The target is the beta-lactamase hydrolase-like protein phosphatase-like domain-containing protein.

Target sequence: MDIRKIDDSISVAPQIAIEDVAEIARLGFRTLVANRPDQEESGQPAMADIEAAAKEQGLDWVYMPVESGNITDQDVERFAPMIRDAEKPVLAFCRSGTRCTVLWALSSARDHQPEEILSRARNAGYDITGLIPRLMQQAGKR

Starting nanobody, numbered sequentially rather than by an antibody scheme: QVQLQESGGGLVQAGGSLRLSCAASGNTSSIYVMGWYRQAPGKEREFVAAINNRGSTTYADSVKGRFTISRDNAKNTVYLQMNSLKPEDTAVYYCASNYGEYWGQGTQVTVSS

Every structure and outcome here comes from a model's prediction, not from an experiment.

## Trial 1: position 56

The binder's Ser56, in CDR2, only grazes the target's Pro133. Is mutating serine 56 to valine likely to strengthen binding?

Yes, the prediction improves, and this becomes the parent sequence. Val56 packs against Pro133, probably because a branched hydrocarbon suits the proline ring better than a hydroxyl does. The binder's Glu101 also gains contact with the target's Thr98.

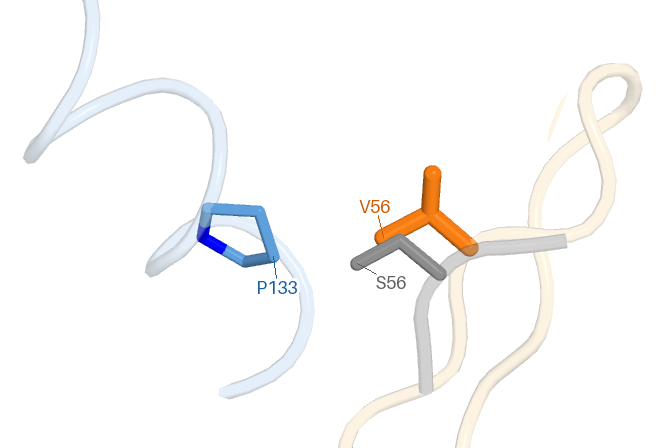
Serine 56 to valine beside Pro133, with the old side chain gray, the new one orange and the target's residues blue. Only one of the repeated predictions is pictured each time, with dashes for its possible hydrogen bonds; the text follows the consensus of the predictions, so the two can differ.

## Trial 2: position 102

In CDR3, Tyr102 rests on the target's Arg95 and hydrogen-bonds to its Glu41. If we mutate tyrosine 102 to tryptophan, does predicted binding go down?

No, it holds steady, and the parent stays. Trp102 keeps the Arg95 contact without the hydrogen bond, suggesting that the ring matters more than the hydroxyl.

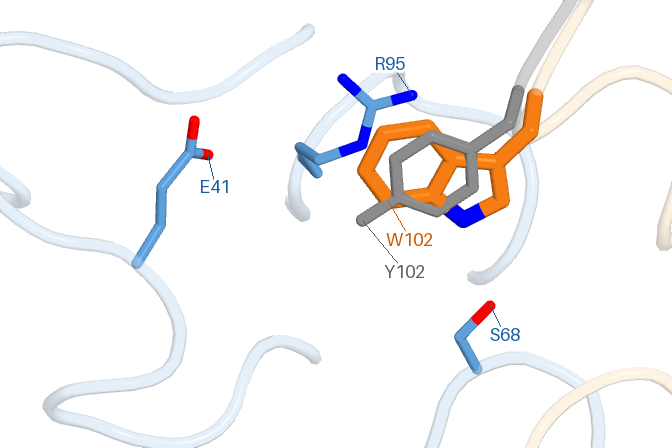
Tyrosine 102 to tryptophan, with the target's Glu41, Ser68 and Arg95.

## Trial 3: position 101

Glu101 in CDR3 forms a salt bridge with the target's Arg99, makes a backbone hydrogen bond to Arg95, and touches Ser68 and Thr98. Is predicted binding preserved, improved or reduced by mutating glutamate 101 to tyrosine?

Sharply reduced, so we keep glutamate. The model cannot place this variant reliably. A bulky, neutral ring is probably a poor substitute for an acid between target arginines.

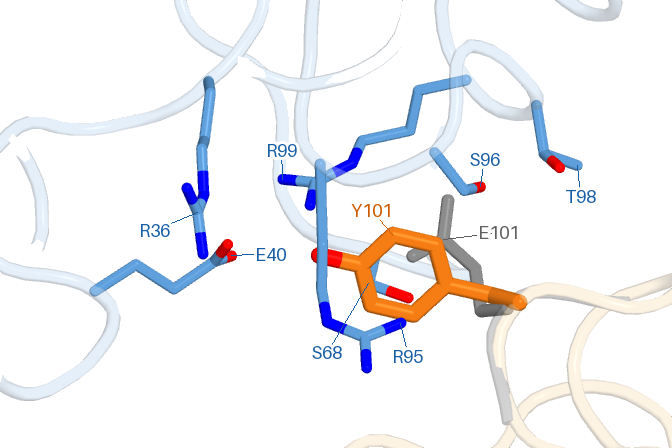
Glutamate 101 to tyrosine, overlaid on the parent's pose near the target's Ser68, Arg95, Thr98 and Arg99.

## Trial 4: position 102

Tyr102 still contacts the target's Arg95 and Glu41. How does predicted affinity change on mutating tyrosine 102 to leucine?

It falls steeply, and tyrosine stays. No convincing binding arrangement emerges. Since tryptophan is tolerated, the likely loss is a flat aromatic face for the arginine to lie against.

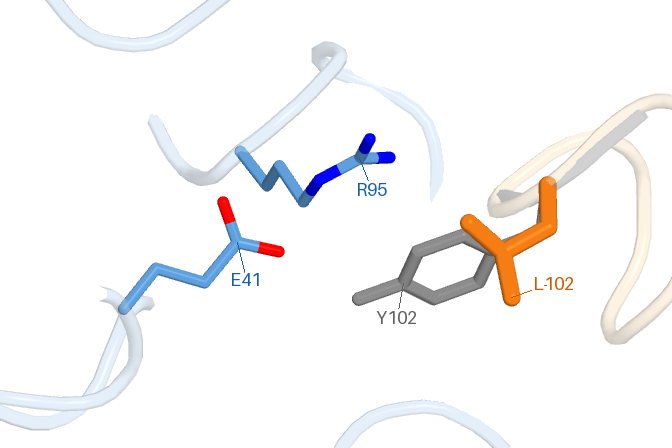
Tyrosine 102 to leucine, overlaid on the parent's pose with the target's Glu41 and Arg95.

## Trial 5: position 99

Tyr99 in CDR3 sits on a nonpolar patch formed by the target's Val102, Gly130 and Leu131. In which direction does mutating tyrosine 99 to serine push predicted binding?

Far downward, so the mutation is dropped. The model finds no dependable pose, plausibly because serine is too small and polar to cover the patch.

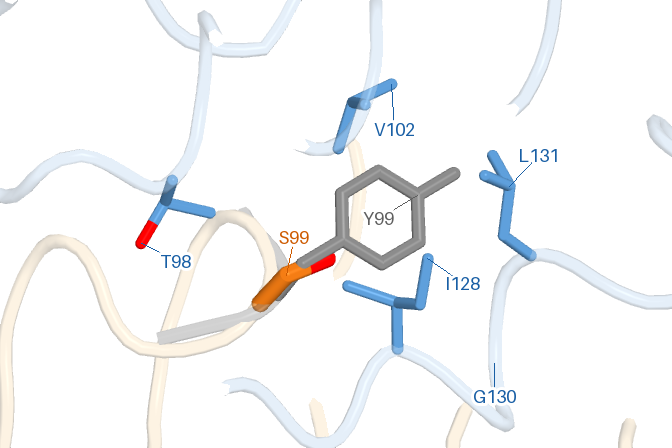
Tyrosine 99 to serine, overlaid on the parent's pose near the target's Val102, Gly130 and Leu131.

## Trial 6: position 99

Tyr99 again starts against the target's Val102, Gly130 and Leu131. Is mutating tyrosine 99 to arginine likely to strengthen binding?

No, it probably weakens it greatly, and the parent stands. The binder's placement becomes uncertain. Arginine has length, but its charge is likely unwelcome among these hydrophobic residues.

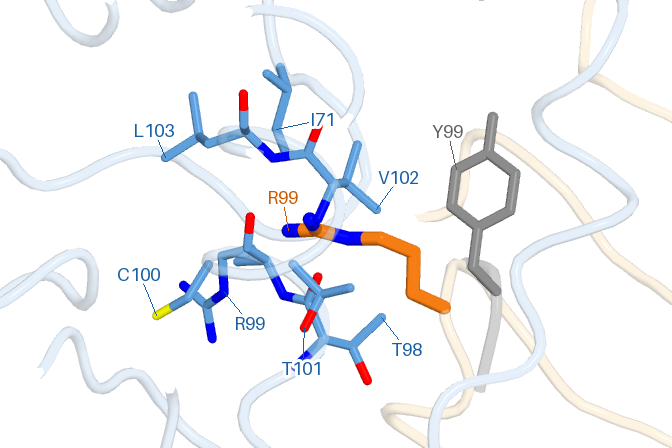
Tyrosine 99 to arginine, overlaid on the parent's pose near the target's Thr98, Arg99, Val102 and Leu103.

## Trial 7: position 32

In CDR1, Tyr32 leans on the target's loop at Gly69 and Asn70. If we mutate tyrosine 32 to phenylalanine, does predicted binding drop?

No, it is about level, and the parent is unchanged. Phe32 touches the same residues, so the hydroxyl appears to add little. The binder's Glu101 loses its contact with the target's Thr98 at no evident cost.

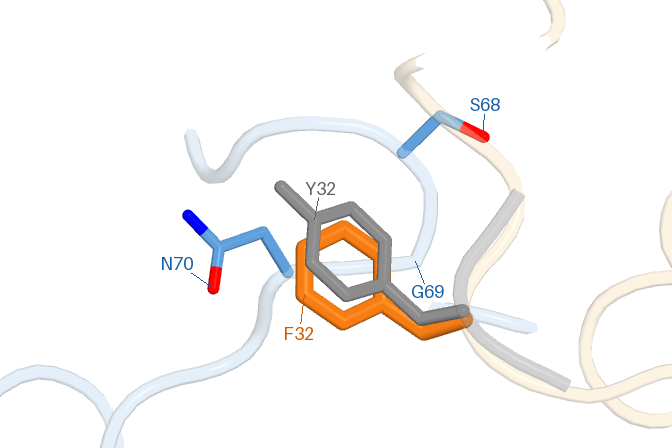
Tyrosine 32 to phenylalanine, with the target's Ser68, Gly69 and Asn70.

## Trial 8: position 32

Tyr32 remains against the target's Gly69 and Asn70. Does mutating tyrosine 32 to lysine preserve, improve or reduce predicted binding?

It improves it greatly, giving a new parent sequence. Lys32 merely brushes Gly69, and the binder's Asn98 loses its contact with that glycine. The contacts don't explain the gain, though an aromatic ring may be awkward beside this loop.

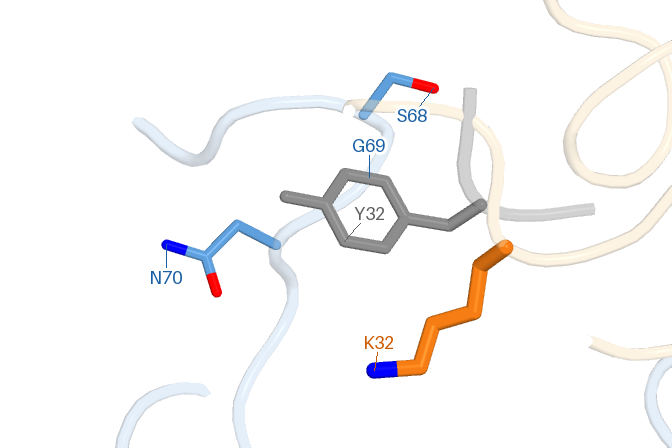
Tyrosine 32 to lysine, with the target's Ser68, Gly69 and Asn70.

## Trial 9: position 99

With Lys32 in place, Tyr99 still covers the target's Val102, Gly130 and Leu131. What happens to predicted affinity on mutating tyrosine 99 to arginine in this background?

It plunges again, and tyrosine is retained. Once more there is no trustworthy pose, consistent with a mismatch between charge and a greasy surface that the CDR1 change cannot offset.

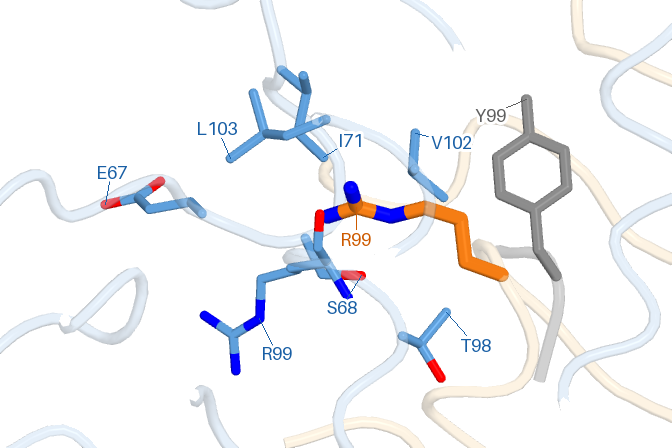
Tyrosine 99 to arginine, overlaid on the parent's pose near the target's Ser68, Thr98, Arg99 and Val102.

## Trial 10: position 102

In the current parent, Tyr102 lies against the target's Arg95. Which way does mutating tyrosine 102 to isoleucine move predicted binding?

Downward, so we leave it behind. Ile102 hardly reaches Arg95, and the binder's Glu101 loses its salt bridge to the target's Arg99. As with leucine, an aliphatic side chain seems unable to replace the ring.

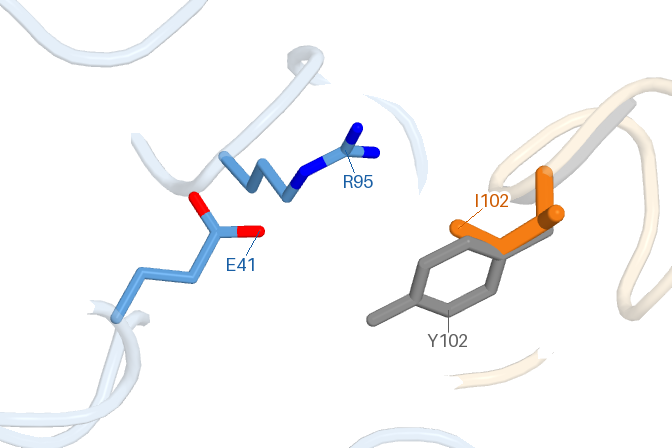
Tyrosine 102 to isoleucine, with the target's Glu41 and Arg95.

## Trial 11: position 32

Lys32 makes only glancing contact with the target's Gly69. Is mutating lysine 32 to aspartate likely to strengthen binding?

No, the prediction is much weaker, and lysine stays. The binder adopts a different pose, with Asp32 forming a salt bridge to the target's Arg95 and a hydrogen bond to Ser96. The new acid may compete for the site that the binder's Glu101 occupies in the parent.

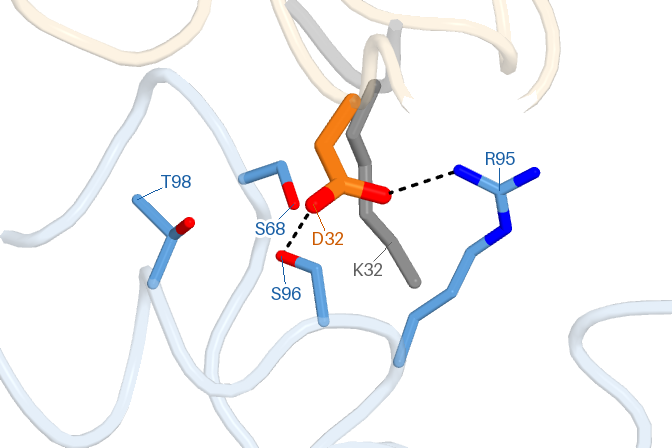
Lysine 32 to aspartate, with the old binder laid onto the new pose near the target's Ser68, Arg95, Ser96 and Thr98.

## Trial 12: position 99

Tyr99 contacts the target's Val102, Gly130 and Leu131. If we mutate tyrosine 99 to tryptophan, does predicted binding go down?

Yes, by a lot, and the parent is kept. Trp99 retains those contacts and even adds a hydrogen bond to the Gly130 backbone. Nothing there accounts for the drop, although the larger ring system may fit poorly.

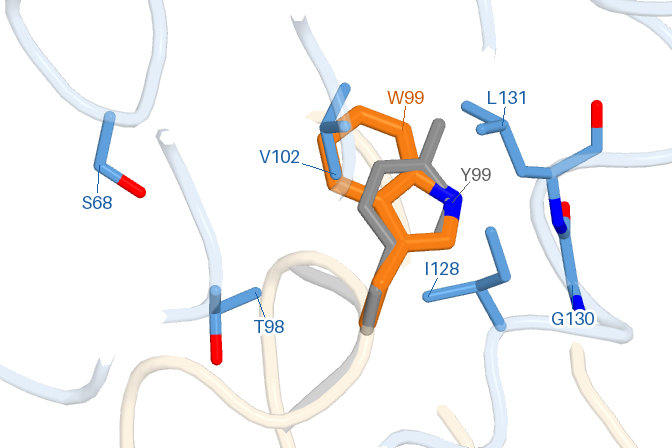
Tyrosine 99 to tryptophan, with the target's Val102, Ile128, Gly130 and Leu131.

## Trial 13: position 100

Gly100 in CDR3 has little contact with the target's nearby Ser96 and Thr98. Is predicted binding preserved, improved or reduced after mutating glycine 100 to threonine?

Improved, and the mutation joins the parent sequence. Thr100 hydrogen-bonds to the target's Thr98 through both backbone and side chain. Its neighbors gain too: Tyr99 reaches the target's Ile128, and Glu101 adds a backbone hydrogen bond to Thr98. Threonine probably helps both by supplying a hydroxyl and by steadying the loop.

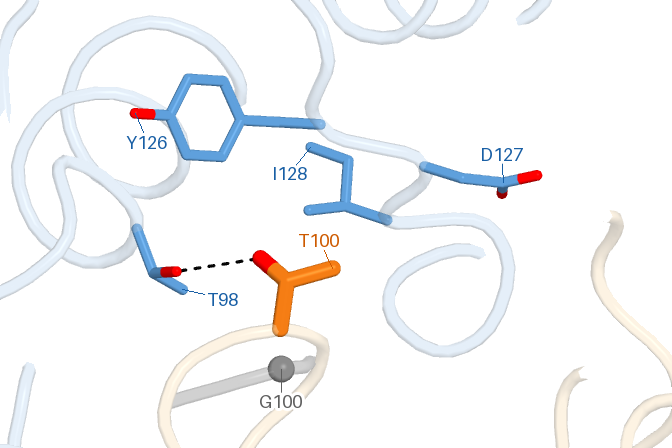
Glycine 100 to threonine, with the target's Thr98, Tyr126, Asp127 and Ile128.

## Trial 14: position 32

Lys32 now packs against the target's Gly69. How does predicted affinity respond to mutating lysine 32 to proline?

It falls heavily, so lysine remains. Pro32 still touches Gly69, and the binder's Ser30 gains a hydrogen bond to that residue's backbone. However, Tyr99 loses the target's Ile128, Thr100 loses its side-chain bond to Thr98, and Gln1 loses its bond to the Glu40 backbone. Proline's rigidity may reshape CDR1 and disturb CDR3 in turn.

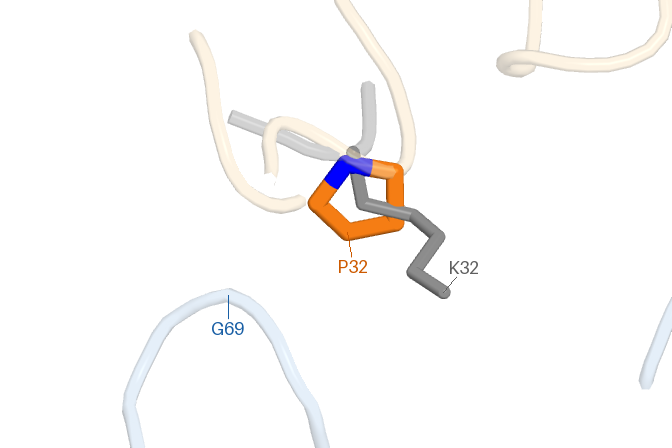
Lysine 32 to proline, beside the target's Gly69.

## Trial 15: position 32

Lys32 again starts in contact with the target's Gly69. In which direction does mutating lysine 32 to asparagine push predicted binding?

Nowhere much, and the parent stays. Asn32 keeps the contact, and the binder's Ser30 gains a backbone hydrogen bond with Gly69, while Gln1 loses its bond to the target's Glu40. Lysine's positive charge therefore seems unnecessary.

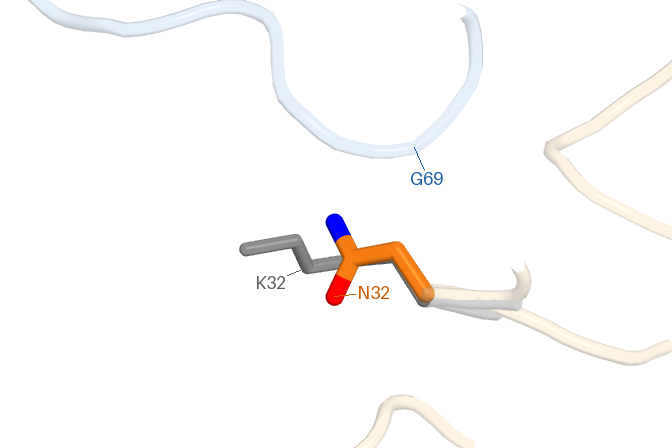
Lysine 32 to asparagine, beside the target's Gly69.

## Trial 16: position 99

Tyr99 now spans the target's Val102, Ile128, Gly130 and Leu131. Is mutating tyrosine 99 to valine likely to strengthen binding?

No, it is predicted to weaken it badly, and we discard it. Val99 reaches only Ile128 and Leu131, and the pose shifts. The binder picks up contacts with the target's Asn70, Pro133 and Arg134, but its framework residues Tyr37 and Gln1 let go of Asp127 and Glu40, respectively. Valine is probably too short to anchor the original arrangement.

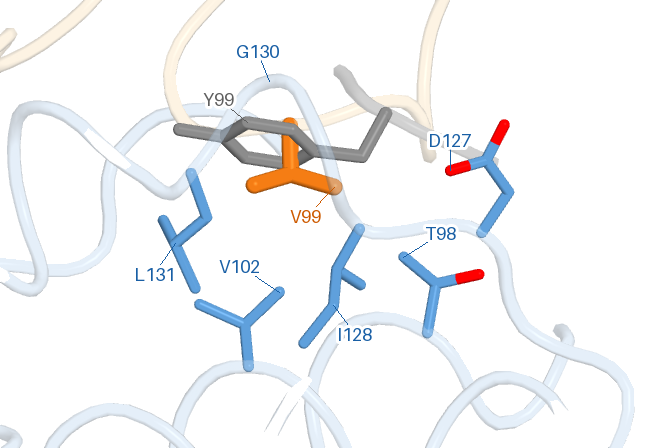
Tyrosine 99 to valine, with the target's Val102, Asp127, Ile128, Gly130 and Leu131.

## Trial 17: position 99

Tyr99 rests on the target's Val102, Ile128, Gly130 and Leu131. If we mutate tyrosine 99 to leucine, does predicted binding decline?

No, it stays about even, and the parent keeps tyrosine. Leu99 gives up Val102 but holds the rest of the patch. Hydrophobic bulk of the right reach appears to matter more than aromaticity.

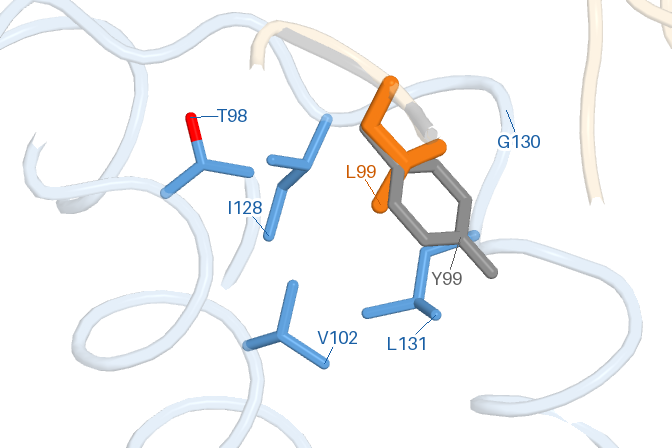
Tyrosine 99 to leucine, with the target's Val102, Ile128, Gly130 and Leu131.

## What this target wants

The best design carries serine 56 to valine, tyrosine 32 to lysine and glycine 100 to threonine. It is predicted to bind far better than the starting nanobody, with a confidently modelled interface.

Final sequence: QVQLQESGGGLVQAGGSLRLSCAASGNTSSIKVMGWYRQAPGKEREFVAAINNRGVTTYADSVKGRFTISRDNAKNTVYLQMNSLKPEDTAVYYCASNYTEYWGQGTQVTVSS

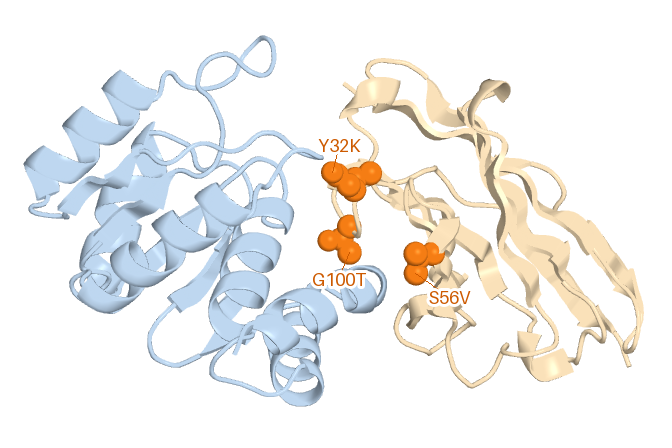
The final complex, with the target pale blue, the binder pale orange and the side chains that differ from the start as orange spheres.

The predictions favor an interface centered on CDR3. Binder position 99 suits tyrosine or leucine, covering the target's hydrophobic patch around Ile128, Gly130 and Leu131. Threonine at 100 hydrogen-bonds to the target's Thr98. Glutamate at 101 forms salt bridges with Arg95 and Arg99 in the final model, and position 102 prefers an aromatic ring against Arg95.

Around this core, the predictions favor valine at 56 against the target's Pro133, and lysine or asparagine over an aromatic at 32, beside Gly69. In the framework, Tyr37 contacts the target's Asp127 and Phe47 contacts Thr129 and Gly130, though no trial tests either residue.

The predictions argue against serine, valine, arginine or tryptophan at 99, tyrosine at 101, leucine or isoleucine at 102, and aspartate or proline at 32.